The starting design was a 120-residue nanobody set against a PqqD family chaperone of lasso peptide biosynthesis, from Actinomycetes. All structures and effects described here came from computer prediction, not from measurement.

Target sequence: MTAFTVRDGISRVGTEYGDVILDETNGRYWHVNPTAALVLDTVEHGGDGEKAAERLVSRFGIDHGTARTDAEKILSRLVELGVLK

Starting nanobody: EVQLLESGGGEVQPGGSLRLSCAASGFTFSYYEMSWYRQAPGKQREWVSVIFSYGSTLYAESVKGRFTISRDNAKNTLYLQMSSLRAEDTAVYYCAKSEKRDGVVSTDYWGQGTLVTVKP

Structure prediction before any mutation:
Amino acid sequence: MTAFTVRDGISRVGTEYGDVILDETNGRYWHVNPTAALVLDTVEHGGDGEKAAERLVSRFGIDHGTARTDAEKILSRLVELGVLK
Amino acid sequence: EVQLLESGGGEVQPGGSLRLSCAASGFTFSYYEMSWYRQAPGKQREWVSVIFSYGSTLYAESVKGRFTISRDNAKNTLYLQMSSLRAEDTAVYYCAKSEKRDGVVSTDYWGQGTLVTVKP
């Protein structure tokens, strides 16, 4: 099981179209859509990819297989960008 | 090909104002959120401001209330109105274009930059 942690110094600002992720220490920003925002929120509160997938199904009504795939892609992308470690 | 051309930089006294422009080509400008970054001598490049395709804006705390980002989609042009300039604002300012992948929008294209110098 892979555990994910949000890097120190990251903050979020909610918007109508998702969240903006700010790293003012390193001078970077990212914008995540509502699906990615839910995945990030899940990990911030101690959940894992499986929990994120469950929340995606519950919130957006998509099938579980799609939700698992989406959660995995989003988490991998956030690690690649340096938002998660 | 994506091209971003910044202009409007120059020397200014503390408390002065400048307006930067960024001419964009090679993509459908109105579809993308656009941002400004800056890099002071000897420092890492840092985000300054973003304007979303739907018109909302955000600013780094260090420039909030002094800088205004705007866009003219008909002219494919991004602007940064800078007021109450301070010596710490001296930097090369870069126009930047976002890209979306896997639900995440990140910055992936940069202009050549325009130098803003605020005299001590």

Residues are numbered sequentially along each chain, not by an antibody scheme. The binder's CDR3 ran beside a target strand, making backbone hydrogen bonds to His31 and the nearby Asn33, and leaned on the target helix carrying Arg77 and Leu81. Binder Glu33 in CDR1, Val50 in CDR2 and the framework residues Tyr37 and Trp47 gathered around target Tyr29. Other CDR2 side chains reached target Val20 and the loop holding Tyr17.

## Round 1: Arg101 to Phe

Swapping Arg101 to Phe in CDR3 was expected to hurt. The arginine had formed a salt bridge with target Glu80 and rested against target Arg77 despite their like charges. The variant could not be placed reliably, so loss of the salt bridge was only a likely explanation.

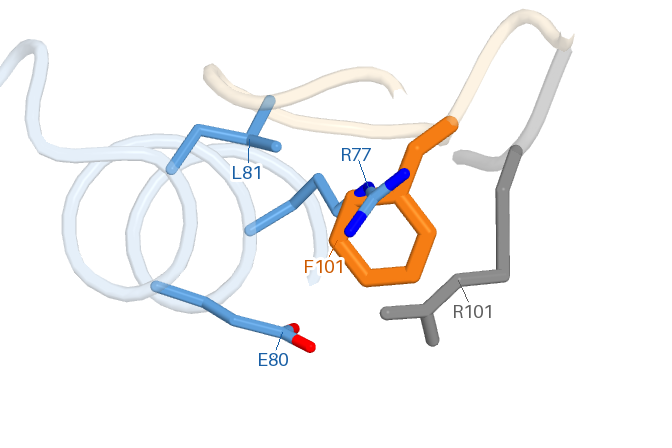
Arg101 to Phe, laid onto the earlier pose, with the old side chain gray, the new one orange and target Arg77, Glu80 and Leu81 blue. Only one of the repeated predictions is pictured each time, with dashes for its possible hydrogen bonds; only those that persist from model to model count as bonds in the text.

## Round 2: Ser106 to Met

Predicted affinity decreased with Ser106 to Met. This CDR3 serine had hydrogen-bonded to target Arg77 and touched Leu81 on the same helix. Methionine is longer and has no hydroxyl, and either difference could have mattered, though its own position remained uncertain.

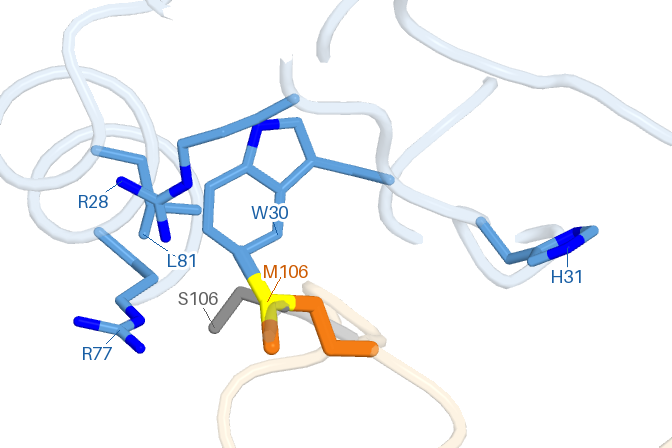
Ser106 to Met, with target Arg28, Trp30, His31, Arg77 and Leu81.

## Round 3: Glu33 to Lys

Glu33 to Lys, in CDR1, underperformed in silico. The glutamate had made hydrogen bonds to target Tyr29 and His31. No dependable binding mode emerged for the variant, but a charged lysine amine cannot accept hydrogen bonds and presumably could not replace the carboxylate.

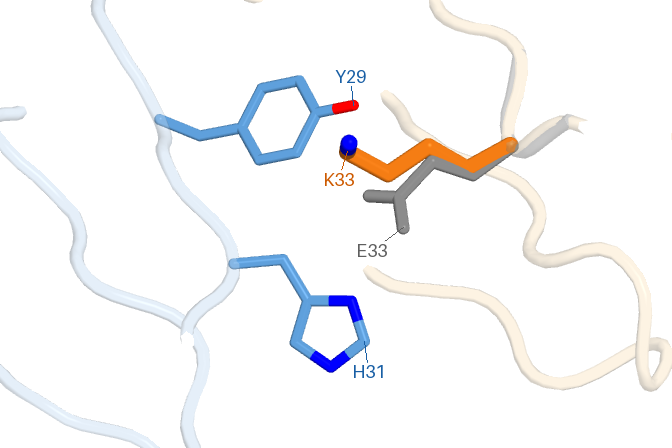
Glu33 to Lys, overlaid on the earlier pose beside target Tyr29 and His31.

## Round 4: Ser98 to Glu

The CDR3 swap Ser98 to Glu was predicted to be damaging. Serine had only grazed target Tyr29, and the variant's placement was unclear, so the contacts did not explain the result.

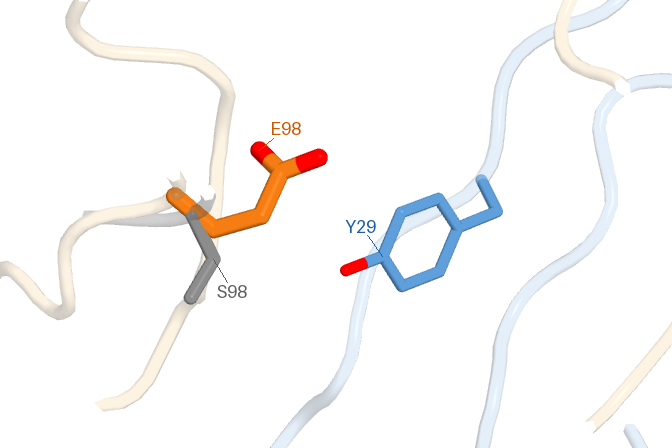
Ser98 to Glu, with target Tyr29.

## Round 5: Val104 to Phe

Changing Val104 to Phe lowered predicted affinity. This CDR3 valine had nestled between Trp30 and Val32 on the target's strand and Arg77 and Leu81 on its helix. Phenylalanine kept the hydrophobic character but may have been too bulky for that space, an idea the uncertain model could not confirm.

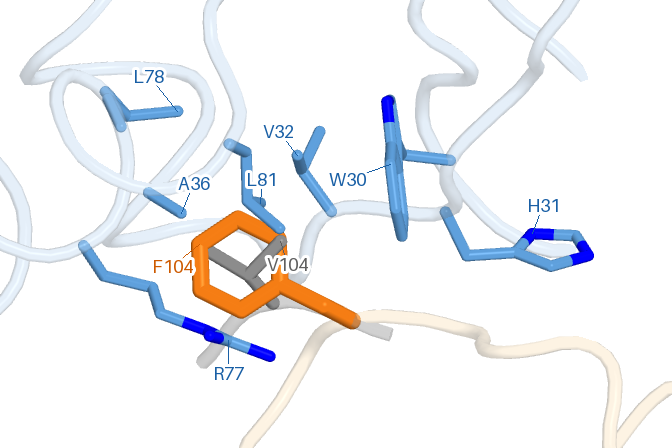
Val104 to Phe among target residues including Trp30, Val32, Arg77 and Leu81.

## Round 6: Glu33 to Arg

Glu33 to Arg was expected to hurt, and it left the binder without a well-defined position. Arginine offers hydrogen-bond donors on a long, positive side chain, probably a poor substitute for the acceptors that had met target Tyr29 and His31.

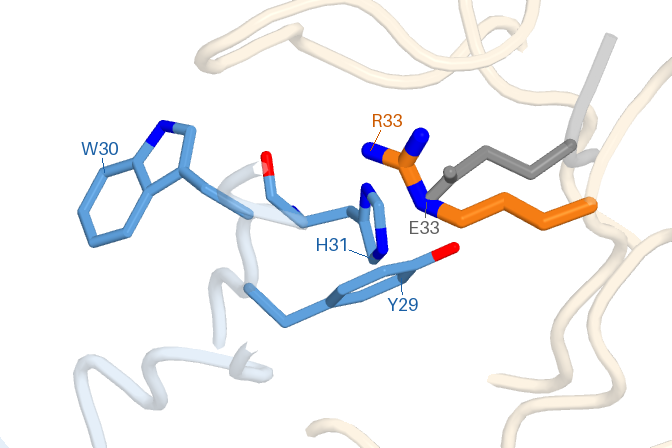
Glu33 to Arg, with target Tyr29, Trp30 and His31.

## Round 7: Gly103 to Ile

With Gly103 to Ile, the design underperformed in silico. The CDR3 glycine had bonded backbone to backbone with target Asn33. A branched side chain restricts backbone angles and may have disfavored that loop shape, although the variant's geometry was unresolved.

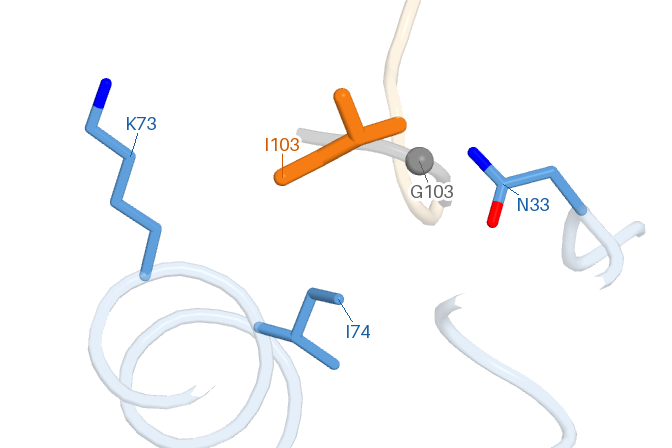
Gly103 to Ile, with target Asn33, Lys73 and Ile74.

## Round 8: Thr107 to Met

Thr107 to Met, further along CDR3, decreased predicted affinity. Threonine had merely brushed target Tyr29, and methionine yielded no trustworthy model, leaving the cause open. The starting design was still the running best.

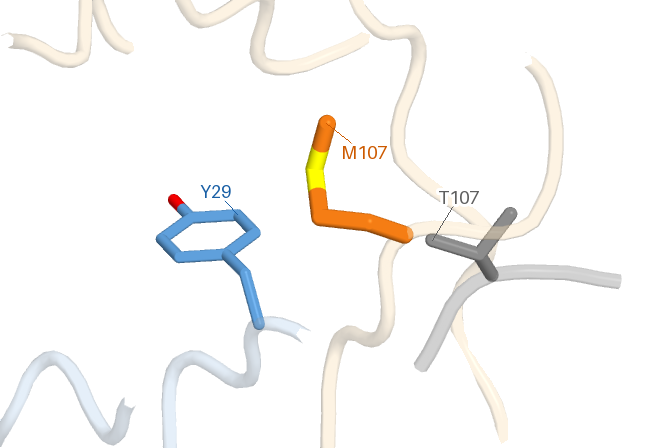
Thr107 to Met, with target Tyr29.

## Round 9: Tyr54 to Trp

Swapping Tyr54 to Trp in CDR2 was expected to help. Tyrosine had lain against target Tyr17, and tryptophan kept that contact while also reaching target His31. The broader indole ring probably bridged the target's loop and strand better. This variant became the running best.

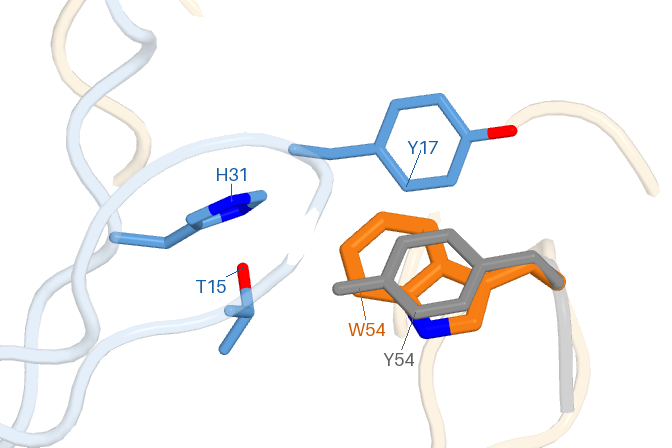
Tyr54 to Trp, with target Thr15, Tyr17 and His31.

## Round 10: Val104 to Asp

Val104 to Asp, made on the Trp54 design, was predicted to be severely damaging. In that design the valine had touched target Trp30, Val32, Arg77, Leu78 and Leu81. The variant found no convincing fit, plausibly because burying a carboxylate in so nonpolar a pocket is costly, even with an arginine nearby.

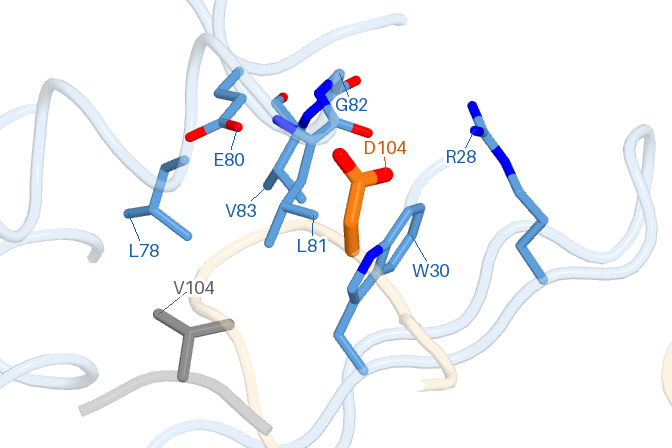
Val104 to Asp, laid onto the earlier pose, with target residues including Trp30, Leu78, Glu80 and Leu81.

## Round 11: Ser56 to Glu

Predicted affinity increased greatly with Ser56 to Glu in CDR2. Serine had made no lasting contact, whereas glutamate lay against target Thr15 and hydrogen-bonded to the backbone of target Glu16. Its neighbors gained contacts too: binder Phe52 with target Thr15, binder Trp54 with target Glu16, and binder Leu58 with target Val13.

The longer side chain seemed to fasten CDR2 to this target loop, apparently outweighing the nearby negative charge of Glu16. The running best now carried Trp54 and Glu56.

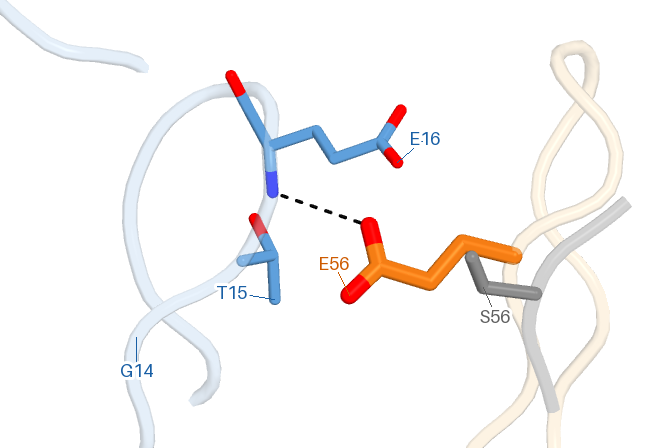
Ser56 to Glu, with target Gly14, Thr15 and Glu16.

## Round 12: Glu33 to Asp

Glu33 to Asp underperformed the running best in silico by a wide margin. Aspartate lost the hydrogen bonds to target Tyr29 and His31 and only skimmed the tyrosine. Binder Trp54 also parted from target Glu16, and binder Leu58 from target Val13. Since the charge was unchanged and the side chain just one methylene shorter, this position appeared to need reach as well as a carboxylate.

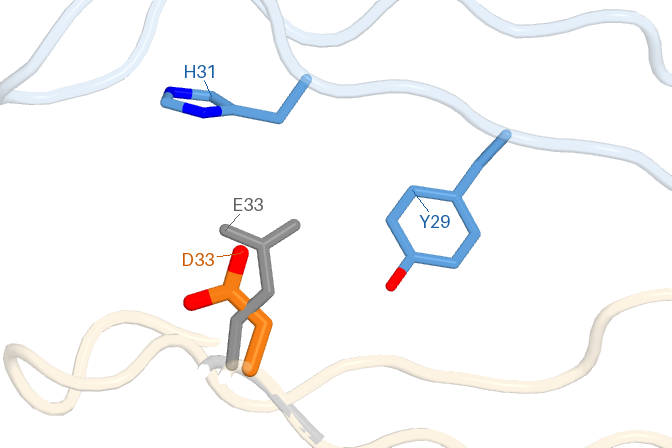
Glu33 to Asp, with target Tyr29 and His31.

## Round 13: Gly103 to Arg

Gly103 to Arg was expected to hurt badly. The model was too uncertain to show what became of the backbone hydrogen bond to target Asn33. With both isoleucine and arginine disfavored, the simplest reading was that the loop needed glycine's flexibility or small size.

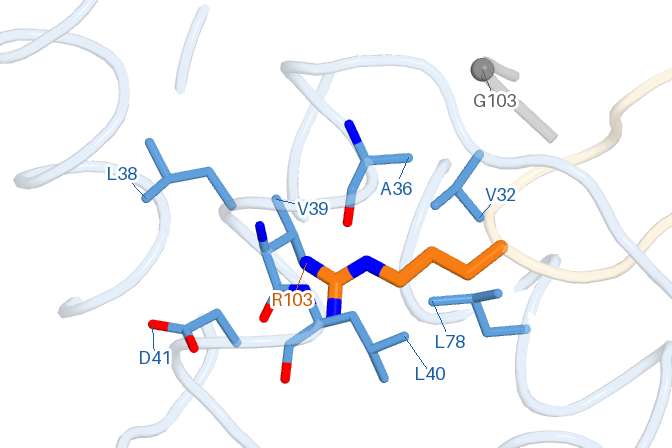
Gly103 to Arg, overlaid on the earlier pose, with target residues including Val32, Ala36 and Leu78.

## Round 14: Leu58 to Val

Leu58 to Val, in CDR2, was predicted to be tolerated, with essentially no change. Leucine had rested on target Val13 and Val20, while the shorter valine scarcely reached target Thr15 and Val20, and binder Trp54 lost touch with target Glu16. Those contacts apparently contributed little. The running best kept its leucine.

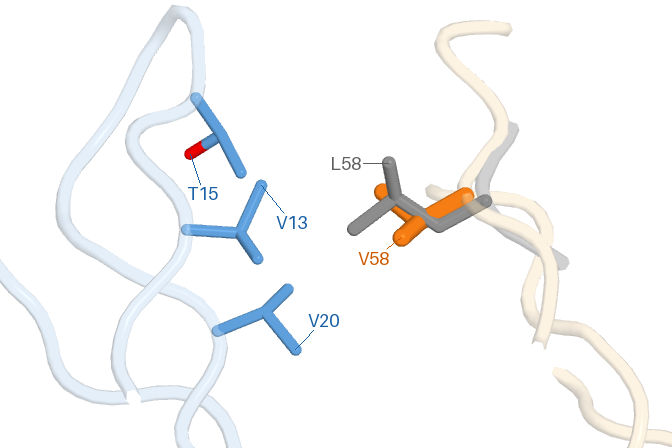
Leu58 to Val, with target Val13, Thr15 and Val20.

## Round 15: Phe52 to Leu

The CDR2 swap Phe52 to Leu outperformed the running best in silico. Leucine kept the contacts with target Thr15 and His31 but gave up target Val20. Meanwhile binder Trp47 regained a contact with target Arg28 seen in the starting design. A smaller side chain may have let the framework settle closer, though the local contacts alone did not explain the gain. Leu52 was carried forward with Trp54 and Glu56.

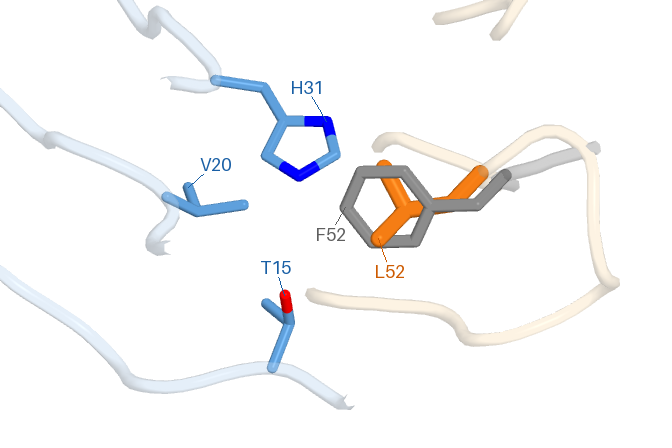
Phe52 to Leu, with target Thr15, Val20 and His31.

## Round 16: Val50 to Asn

With Val50 to Asn, predicted affinity decreased sharply. The CDR2 valine had given target Tyr29 a nonpolar surface to lie on. Asparagine is similar in size, but its amide probably lacked hydrogen-bond partners there. The variant gave no reliable arrangement, and valine stayed.

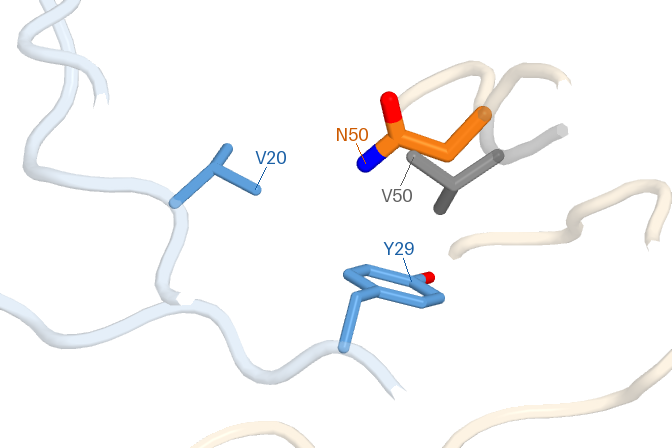
Val50 to Asn, with target Val20 and Tyr29.

## The overall best and what the target wants

The best design combined Phe52 to Leu, Tyr54 to Trp and Ser56 to Glu, all in CDR2. It far outperformed the start in silico, and its interface was predicted with confidence.

Final nanobody: EVQLLESGGGEVQPGGSLRLSCAASGFTFSYYEMSWYRQAPGKQREWVSVILSWGETLYAESVKGRFTISRDNAKNTLYLQMSSLRAEDTAVYYCAKSEKRDGVVSTDYWGQGTLVTVKP

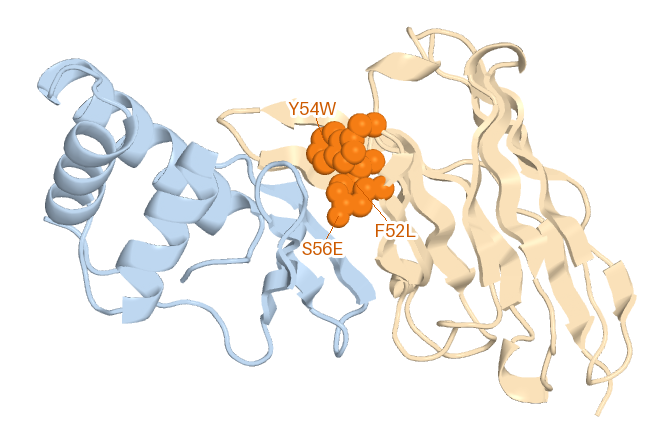
The whole final complex, with the target pale blue, the binder pale orange and the changed side chains Leu52, Trp54 and Glu56 as orange spheres.

Some unchanged residues also had contacts absent at the start. Binder Glu99 formed a salt bridge with target Arg77, binder Asp102 touched target Lys73, and the framework's Gln44 hydrogen-bonded to the backbone of target Thr25.

The predictions favored a binder that met target Tyr29 and His31 with a full-length glutamate at position 33, supported by a small hydrophobic valine at 50. In CDR3 they favored glycine at 103, a compact nonpolar valine at 104 between the target's strand and helix, and Arg101 and Ser106 as polar partners for target Glu80 and Arg77. CDR2 did best with leucine at 52, a broad aromatic ring at 54 and a glutamate at 56 reaching the target loop's backbone, while position 58 accepted either leucine or valine.

They disfavored a shorter or positive side chain at binder position 33, a polar amide at 50, and extra bulk or a negative charge at 104. Phenylalanine at 101 and the larger side chains tried at 98, 103, 106 and 107 were likewise predicted to be damaging.